Side-chain replacements in an antibody Fv designed against a sulfur carrier protein

The target is the molybdopterin synthase sulfur carrier subunit from Alphaproteobacteria.

Target sequence: MNLKYFAWIAEIIDKREESLEIPSGIETIGQLIDYLSSIDEAYKKAFEKRKSIKFAVNRVLVNENELISKADEVAFFPPMTGG

Starting Fv, numbered sequentially along each chain: VH: QVQLVQSGAEVKKPGASVKVSCKASGYLEPVGTYNWVRQAPGQGLEWMGLIPPANDDTNYAQKLQGRVTMTTDTSTSTAYMELRSLRSDDTAVYYCARDEVLREEIYWGQGTLVTVSS VL: DIQMTQSPSSLSASVGDRVTITCKASQNIYRDLGWYQQKPGKAPKRLIYSGSTLSSGVPSRFSGSGSGTEFTLTISNLQPEDFATYYCQQTYSSDNTFGQGTKLEIK

Modelled complex:
């Protein structure tokens, strides 16, 4: 799965993108966020403002209930790009 | 690229409403966000609010809560900003801007002068 | 809400100079700050986003730095086309805010 981070999210995570192997049983954006938050403090800090974060799967705007697959590109971004 | 064309200048009396349109053309990402920014004569920029076109999850500046409504029509790629109960200090140039977040680019309309006078 | 305090409110400089404009946030905004240039009668143009990233087509003589609460726009080798008003904007909170602006005038 390809993950992309924008603006202050990328700053806190200290990455703009990564390829990550996602455990089986993680099927939604919401579950992905919970998983990422559990494995590193940087993700946990970034996702503390989760309600201020927008999501896209393969460049299409989605909500936390959107189903994801290991081949997807998932982007995390604020409503406006840092100014 | 993306072009934003706003509706023409308007003259209004105090207590009236104004609705400014902003039509986008070109290649638009589904995740783009419209912002509205105004500038009174000789003054700085004031952010008014934003609306995502696919989500309608608006955020308004606190000082404008209750007087402003932002909407989109995705079938025409047009954003709207309505300001109600106009006062003379609402006289400003009103700009729309579209933030194409995944391209990290922002596009601006030409501005719409709204004059509020008796 | 988050207040953005910009300084100086105006400054005069000559072509070739190096100038610095600062912006202070009333609370941590990480790097969720942009810098805008505006010339009379025109829409603003974004120069810098995410605190330090140059927008496409912006000359490298513009640079942004800072994070947290204090941010700096630096213009090196000032050119005639750089005389304008500059604004910072935070987009961290749901109630975005601009600084008051800095008018850069030719000396």
């Amino acid at each position: 799965m390809n993950l992309k981070y924008f603006a202050w999210i990328a700053e806190i995570i200290d990455k703009r993108e990564e390829s990550l192997e996602i455990p089986s049983g993680i099927e939604t954006i919401g579950q992905l966020i919970d998983y990422l938050s559990s494995i590193d403090e940087a993700y946990k800090k970034a996702f503390e403002k989760r309600k201020s974060i927008k999501f896209a799967v393969n460049r299409v705007l989605v909500n936390e209930n959107e189903l994801i697959s290991k081949a997807d590109e998932v982007a995390f971004f604020p409503p406006m790009t840092g100014g | 690229q993306v072009q934003l064309v706003q509706s023409g200048a308007e003259v209004k009396k105090p207590g009236a409403s104004v609705k400014v349109s902003c039509k986008a053309s070109g290649y638009l990402e589904p995740v783009g966000t419209y912002n509205w920014v105004r500038q009174a004569p000789g003054q700085g920029l004031e952010w008014m609010g934003l609306i995502p076109p696919a989500n309608d999850d608006t955020n308004y500046a606190q000082k404008l809560q209750g007087r402003v409504t932002m909407t989109t029509d995705t079938s025409t790629s047009t954003a709207y900003m309505e300001l109600r109960s106009l006062r003379s200090d609402d006289t400003a140039v009103y700009y729309c801007a579209r933030d194409e977040v995944l391209r990290e680019e922002i596009y601006w309309g030409q501005g719409t002068l709204v004059t509020v006078s008796s | 809400d988050i207040q953005m305090t910009q300084s100086p409110s105006s400054l005069s400089a000559s072509v070739g100079d190096r100038v610095t404009i600062t912006c202070k946030a009333s609370q941590n905004i990480y790097r969720d700050l942009g810098w805008y240039q505006q010339k009379p009668g025109k829409a603003p143009k974004r120069l810098i986003y995410s605190g330090s990233t140059l927008s496409s087509g912006v000359p490298s003589r513009f640079s942004g730095s800072g994070s947290g609460t204090e941010f700096t726009l630096t213009i090196s080798n000032l050119q005639p086309e750089d005389f304008a008003t500059y604004y910072c904007q935070q987009t961290y909170s749901s109630d975005n805010t601009f600084g008051q602006g800095t008018k850069l005038e030719i000396k």

All structures and outcomes here are computed predictions, and none has been tested by experiment.

1. What happens when Asp99Asn removes a negative charge from heavy-chain CDR3? Prediction: The replacement is predicted to be advantageous, and the mutant becomes the parent sequence. Aspartate lies against target Met80 and hydrogen-bonds to both the backbone and side chain of target Thr81. Asparagine keeps only the backbone bond, but light-chain Tyr30, Asp32 and Thr91 gain contacts with target Glu11, Ala7 and Gly82, respectively. A neutral amide may be easier to bury beside the target's C-terminal tail.

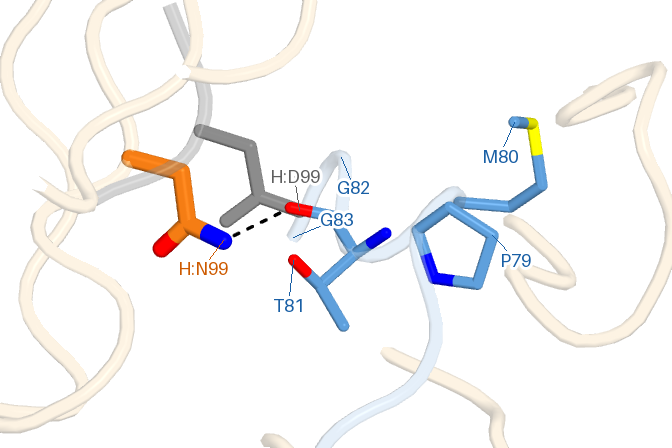
Heavy-chain Asp99Asn beside target Pro79 to Gly83, with the old side chain gray, the new one orange and target residues blue. These views use one predicted model apiece and draw its polar contacts as dashes; the discussion ignores those that don't recur across predictions.

2. Can polar glutamine stand in for leucine in heavy-chain CDR3, as Leu102Gln? Prediction: This is predicted to be severely damaging, so the parent sequence stays. Leucine nestles against target Phe6, Arg59 and Phe77, whereas the mutant cannot be placed reliably on the target. The aromatic rings probably need a nonpolar partner, and an amide would give up water there for little return.

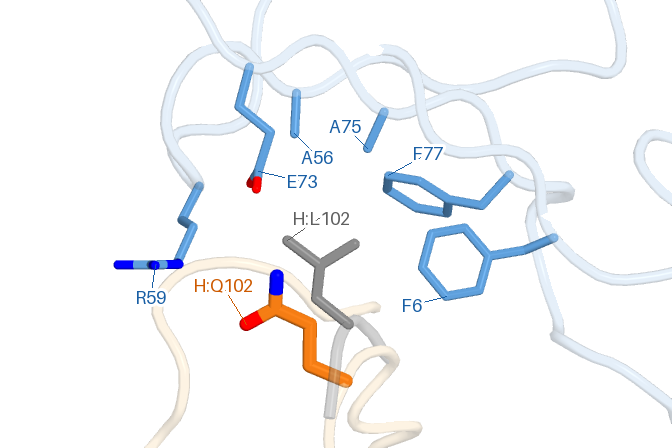
Heavy-chain Leu102Gln among target residues including Phe6, Arg59 and Phe77.

3. How does the design fare with hydrophobic Asp32Leu in light-chain CDR1? Prediction: The mutant is set aside, as the replacement is predicted to be highly damaging. Aspartate touches target Ala7 and Trp8 and hydrogen-bonds to the Trp8 backbone. No dependable binding arrangement emerges with leucine, whose side chain cannot accept that bond and may leave a backbone group without a partner.

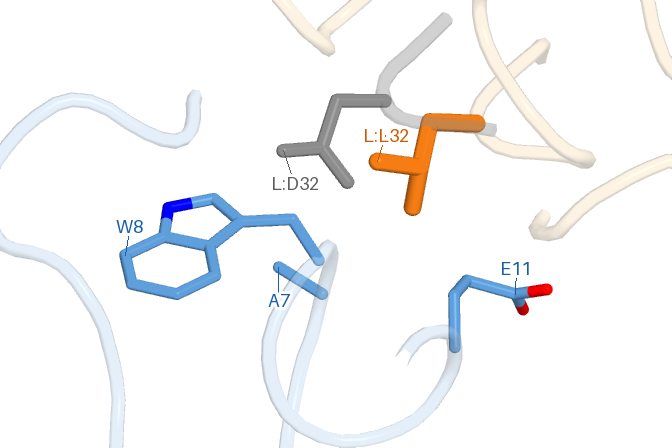
Light-chain Asp32Leu with target Ala7, Trp8 and Glu11.

4. What follows from adding a negative charge to heavy-chain CDR2 with Asn55Asp? Prediction: An advantageous effect is predicted, and the replacement joins Asp99Asn in the parent sequence. Asparagine only grazes target Lys54, while aspartate forms a salt bridge with it and rests against target Leu61. The side chains are nearly the same shape, so charge pairing is the likely source of the gain.

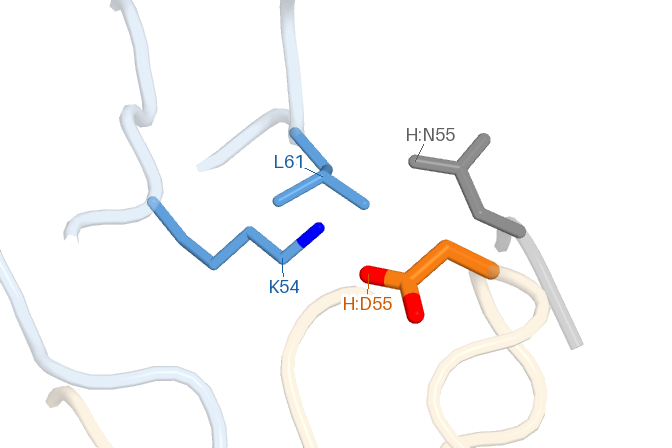
Heavy-chain Asn55Asp with target Lys54 and Leu61.

5. What if Leu102Gly removes a side chain from heavy-chain CDR3 altogether? Prediction: The removal is predicted to be severely damaging and is not kept. Leucine's contacts with target Phe6, Arg59 and Phe77 give way to a complex too uncertain to interpret. Glycine may loosen the loop, but the similar result with glutamine points to lost hydrophobic packing as the shared cause.

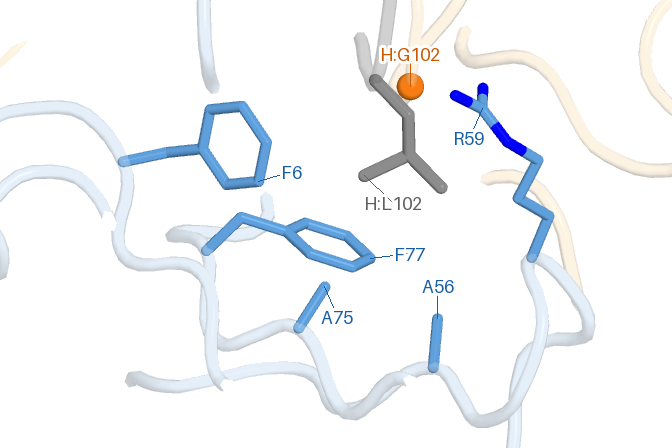
Heavy-chain Leu102Gly with target Phe6, Ala56, Arg59, Ala75 and Phe77.

6. Does an aromatic ring suit light-chain CDR1, as in Asp32Tyr? Prediction: Tyrosine is predicted to be highly damaging here, and aspartate stays. The parent's contact with target Ala7 and Trp8 includes the backbone hydrogen bond, but the mutant has no trustworthy placement. Although tyrosine can form hydrogen bonds, its hydroxyl probably sits too far out, on too bulky a ring, to take over.

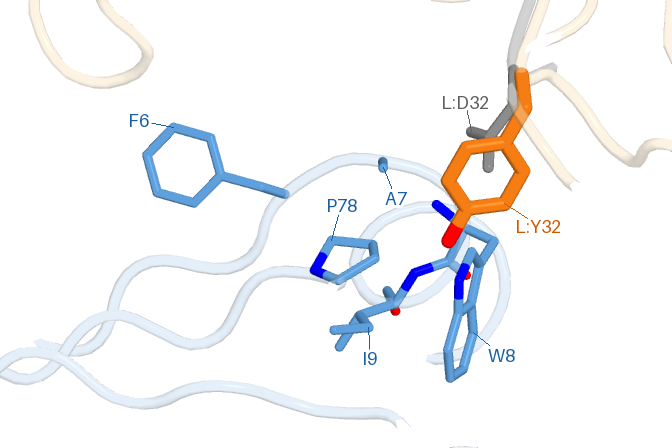
Light-chain Asp32Tyr, overlaid on the parent's pose, near target Phe6, Ala7, Trp8, Ile9 and Pro78.

7. How much does the extra carbon of Val31Leu matter in heavy-chain CDR1? Prediction: It is predicted to be severely damaging, leaving the parent sequence unchanged. Both side chains lean on target Leu61 and Phe77, so the local contacts do not explain the drop. Elsewhere, heavy-chain Asn99, Val101 and Leu102 lose touch with target Gly82, Thr81 and Phe77, respectively. The longer side chain may wedge the target away from heavy-chain CDR3.

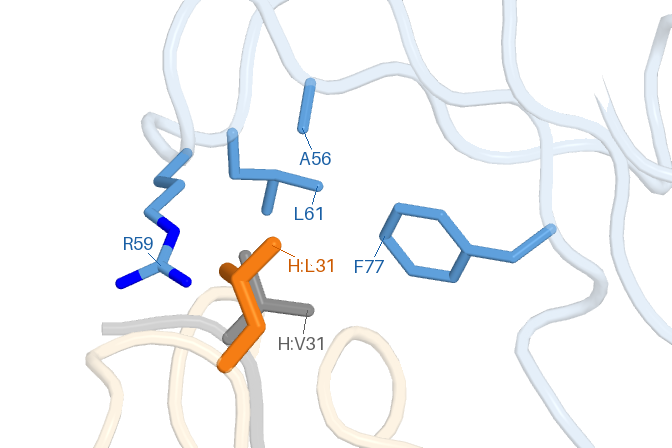
Heavy-chain Val31Leu with target Ala56, Arg59, Leu61 and Phe77.

8. What is the effect of placing an acid in heavy-chain CDR2 through Leu50Asp? Prediction: The effect is predicted to be highly damaging, and leucine is retained. Leucine sits against target Met80, while aspartate finds no lasting partner and the binder shifts on the target. Among other changes, heavy-chain Asn35 and light-chain Thr91 pick up target Met80, heavy-chain Asn59 loses it, and light-chain Asp32 leaves target Ala7. A carboxylate is probably a poor neighbor for the oily methionine.

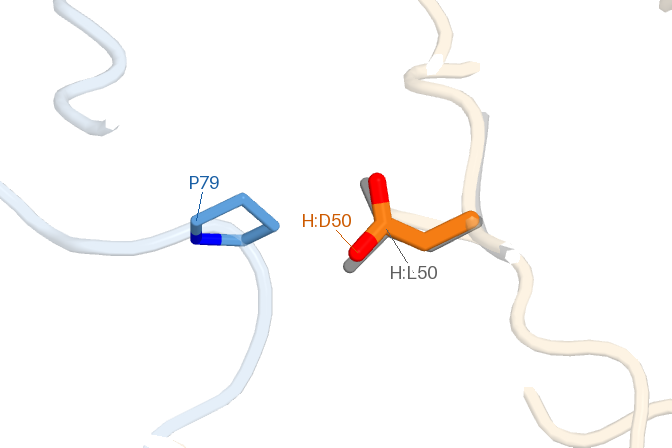
Heavy-chain Leu50Asp near target Pro79, with the parent binder overlaid on the mutant's pose.

9. Can a small polar side chain serve in light-chain CDR1, as Asp32Thr? Prediction: This replacement is also predicted to be severely damaging and is dropped. Threonine touches target Trp8 and Glu11 but lacks aspartate's Ala7 contact and bond to the Trp8 backbone. Heavy-chain contacts with the target's tail rearrange, and a new salt bridge from light-chain Arg31 to target Asp14 does not compensate. Taken with leucine and tyrosine, this suggests that aspartate's backbone bond is what matters.

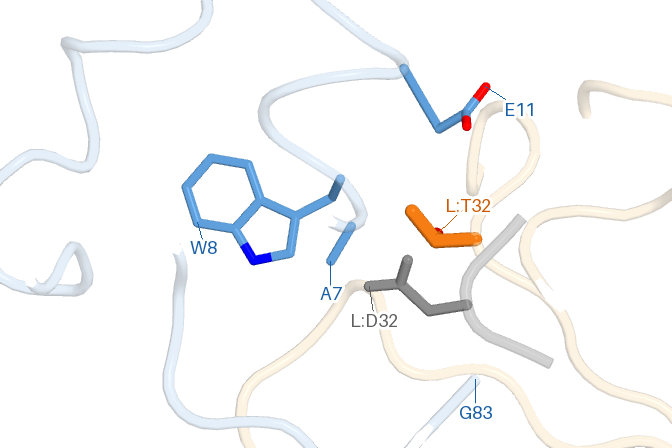
Light-chain Asp32Thr with target Ala7, Trp8, Glu11 and Gly83.

10. What does exchanging a ring for a branched chain, Tyr92Leu, do in light-chain CDR3? Prediction: The exchange is predicted to be damaging, so tyrosine remains. Both residues meet target Trp8, but only tyrosine hydrogen-bonds to target Lys49. Light-chain Tyr30 takes up a bond to that lysine, yet heavy-chain Asn59, Asn99 and Val101 lose contacts along the target's tail. The original bond may help hold the Fv in register.

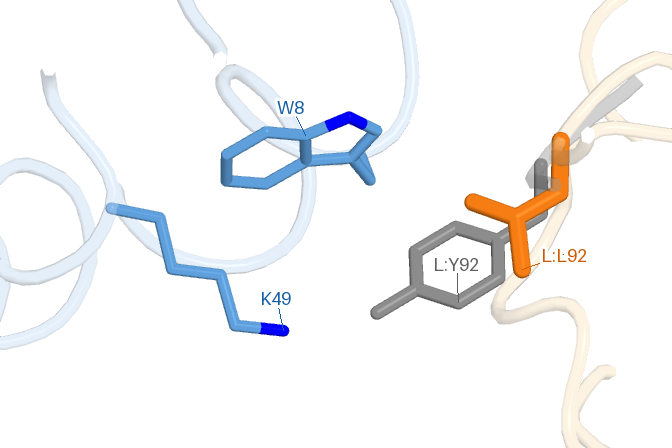
Light-chain Tyr92Leu with target Trp8 and Lys49.

11. How does heavy-chain CDR2 respond to the larger side chain of Pro52Tyr? Prediction: The replacement is predicted to be highly advantageous and enters the parent sequence. Proline has no consistent contact with the target. Tyrosine reaches target Lys54, Phe77 and Pro79 and hydrogen-bonds to the Pro79 backbone. Heavy-chain Val31, Trp47 and Ala54 also gain contacts with target Val60, Met80 and Leu61, respectively, though heavy-chain Asn99 loses target Gly82. The ring appears to fill unused space while its hydroxyl anchors it.

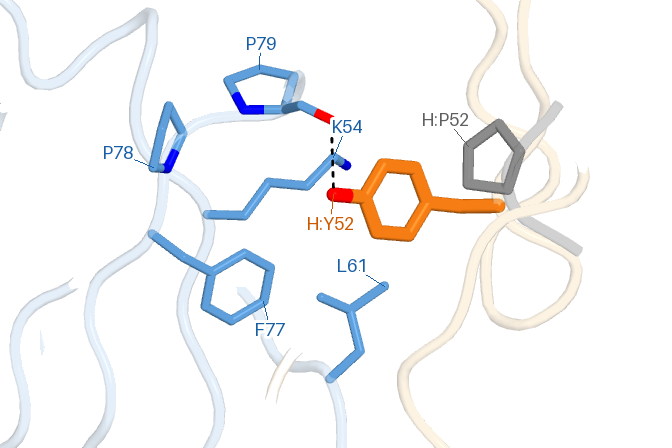
Heavy-chain Pro52Tyr with target Lys54, Leu61, Phe77, Pro78 and Pro79.

12. What comes of Ser94Asn, a polar exchange in light-chain CDR3? Prediction: It is predicted to be tolerated, with no clear gain, and is not carried forward. Serine and asparagine each merely brush target Met80, which suggests a peripheral position where neither contributes much.

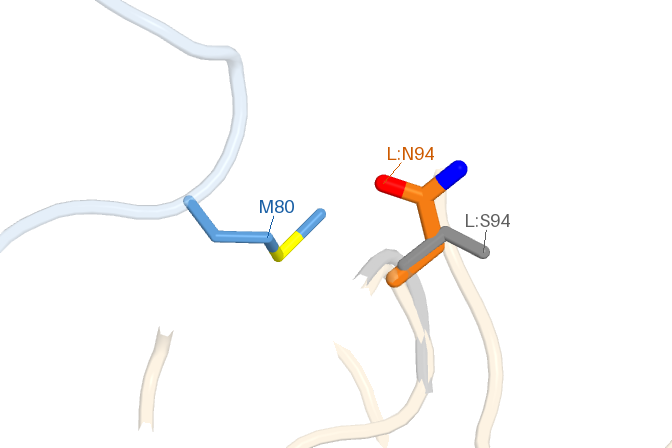
Light-chain Ser94Asn beside target Met80.

13. Does making heavy-chain CDR2 more hydrophobic with Asn59Leu change anything? Prediction: Leucine is predicted to be tolerated, about level with the parent sequence, which stays. Either residue lies against target Met80. Leucine might seem the more natural partner for methionine, but it adds no new contact, and similar size may be enough here.

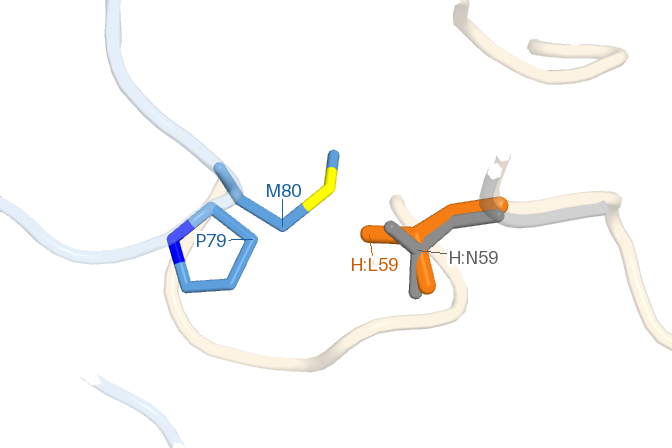
Heavy-chain Asn59Leu with target Pro79 and Met80.

14. What happens when Tyr30Phe removes a hydroxyl from light-chain CDR1? Prediction: The parent sequence stands, with the replacement predicted to be tolerated but neutral. Phenylalanine covers target Trp8, Glu11 and Ile12 just as tyrosine does, so the hydroxyl seems dispensable against this helix.

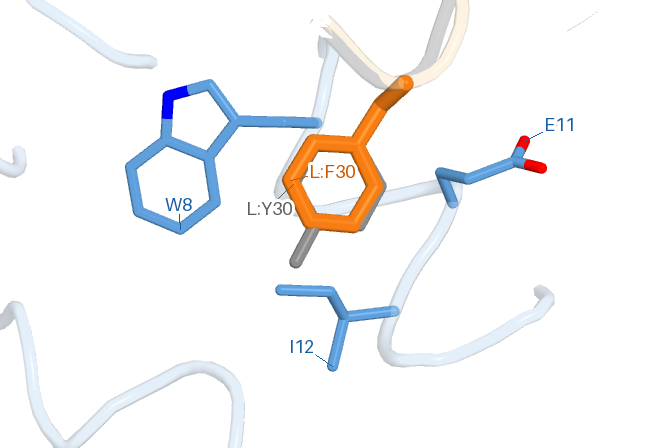
Light-chain Tyr30Phe with target Trp8, Glu11 and Ile12.

15. How does a smaller, more polar ring fare there, as light-chain Tyr30His? Prediction: Histidine is predicted to be tolerated without benefit and is not adopted. It preserves tyrosine's contacts with target Trp8, Glu11 and Ile12. This partly polar, partly hydrophobic surface apparently has little preference among these rings.

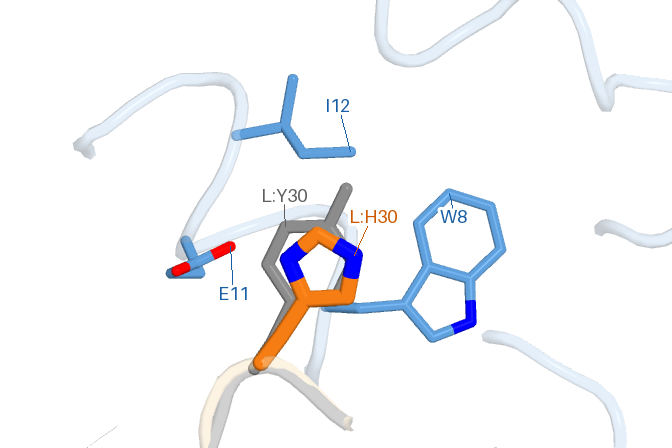
Light-chain Tyr30His beside target Trp8, Glu11 and Ile12.

16. What if light-chain Tyr30Val does away with the ring? Prediction: This too is predicted to be tolerated, making little difference, and tyrosine is kept. Valine still meets target Trp8 and Glu11 but falls short of Ile12. Neither aromatic character nor that last contact seems essential at this position.

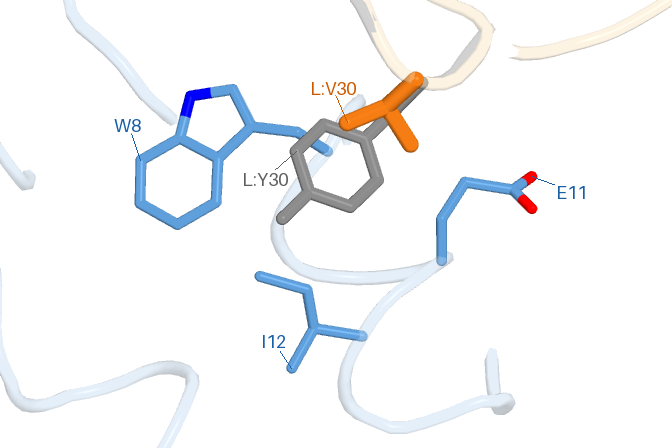
Light-chain Tyr30Val near target Trp8, Glu11 and Ile12.

17. What does Tyr49Leu do in the light-chain framework? Prediction: The change is predicted to be tolerated and essentially neutral, so the parent sequence is unaltered. Tyrosine rests against target Gly83, whereas leucine only skims target Gly82 and Gly83. Glycine offers little surface for packing, which may be why loosening this contact costs so little.

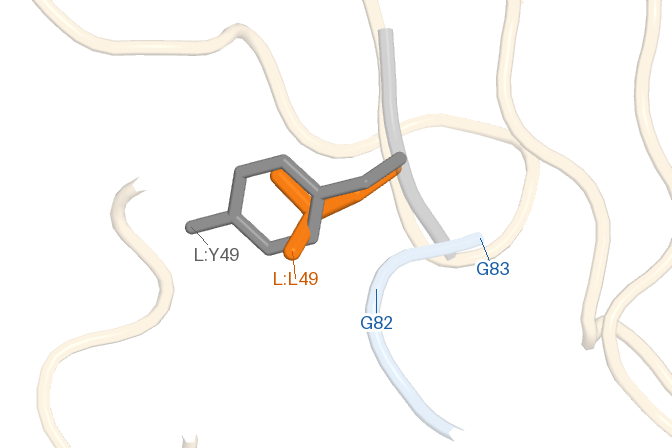
Light-chain Tyr49Leu with target Gly82 and Gly83.

18. How does heavy-chain CDR3 respond to the larger side chain of Val101Tyr? Prediction: The replacement is predicted to be severely damaging and is discarded. Valine contacts target Phe77, and tyrosine adds target Pro78. However, backbone hydrogen bonds from light-chain Leu33 and Ser50 to target Gly83 disappear, as does the bond from light-chain Arg46 to the target Gly82 backbone. The ring probably gains local packing by dislodging the tail from the light chain.

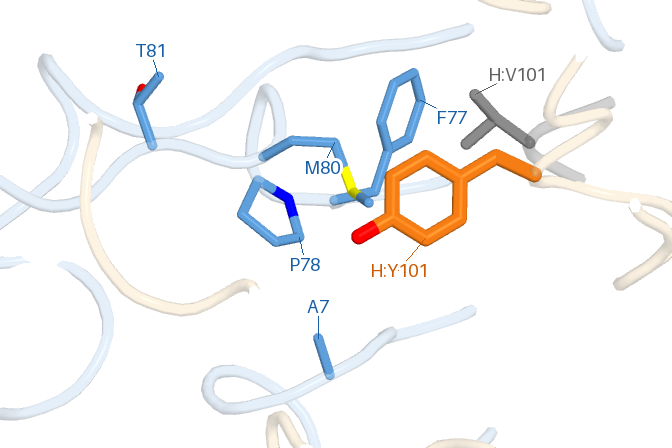
Heavy-chain Val101Tyr with target Ala7, Phe77, Pro78, Met80 and Thr81.

The best design overall carries heavy-chain Pro52Tyr/Asn55Asp/Asp99Asn and an unchanged light chain. It is predicted to be far better than the starting Fv, and its interface is modelled with confidence.

Final sequence: VH: QVQLVQSGAEVKKPGASVKVSCKASGYLEPVGTYNWVRQAPGQGLEWMGLIYPADDDTNYAQKLQGRVTMTTDTSTSTAYMELRSLRSDDTAVYYCARNEVLREEIYWGQGTLVTVSS VL: DIQMTQSPSSLSASVGDRVTITCKASQNIYRDLGWYQQKPGKAPKRLIYSGSTLSSGVPSRFSGSGSGTEFTLTISNLQPEDFATYYCQQTYSSDNTFGQGTKLEIK

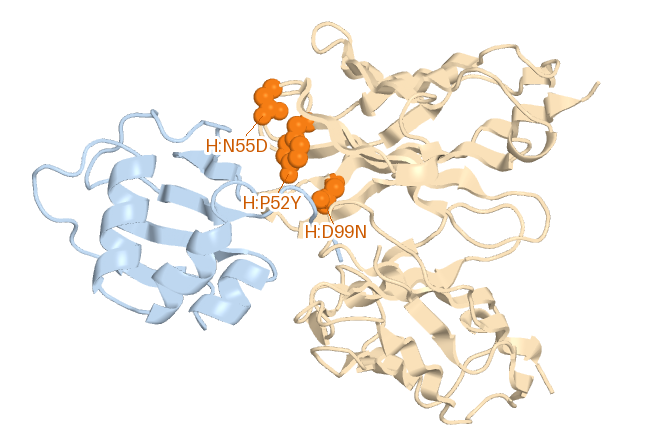
The whole final complex, with the target pale blue, the binder pale orange and the heavy-chain Pro52Tyr/Asn55Asp/Asp99Asn side chains as orange spheres.

The predictions favor a binder that closely fits the hydrophobic surface around target Phe6, Leu61 and Phe77. On the heavy chain, that means leucine at 102, compact valines at 31 and 101, and a tyrosine at 52 that also bonds to the target Pro79 backbone. Nearby, they favor acidic partners for target Lys54, with heavy-chain Asp55 joining Asp57.

Along the target's tail, they favor nonpolar heavy-chain Leu50 beside target Met80, neutral heavy-chain Asn99 beside target Thr81, and room for the terminal glycines to hydrogen-bond to the light chain. Around target Trp8, they favor light-chain Asp32 for its bond to the backbone and light-chain Tyr92, which also reaches target Lys49. Light-chain positions 30, 49 and 94 and heavy-chain position 59 accept the replacements tried, without gain.

The changes to avoid, by these predictions, are stripping the hydrophobic side chain from heavy-chain 102, putting an acid at heavy-chain 50, replacing light-chain Asp32, losing the hydrogen-bonding ring at light-chain 92, and enlarging heavy-chain 31 or 101. Added bulk appears to help where space is unused, and to harm where a small side chain already fits.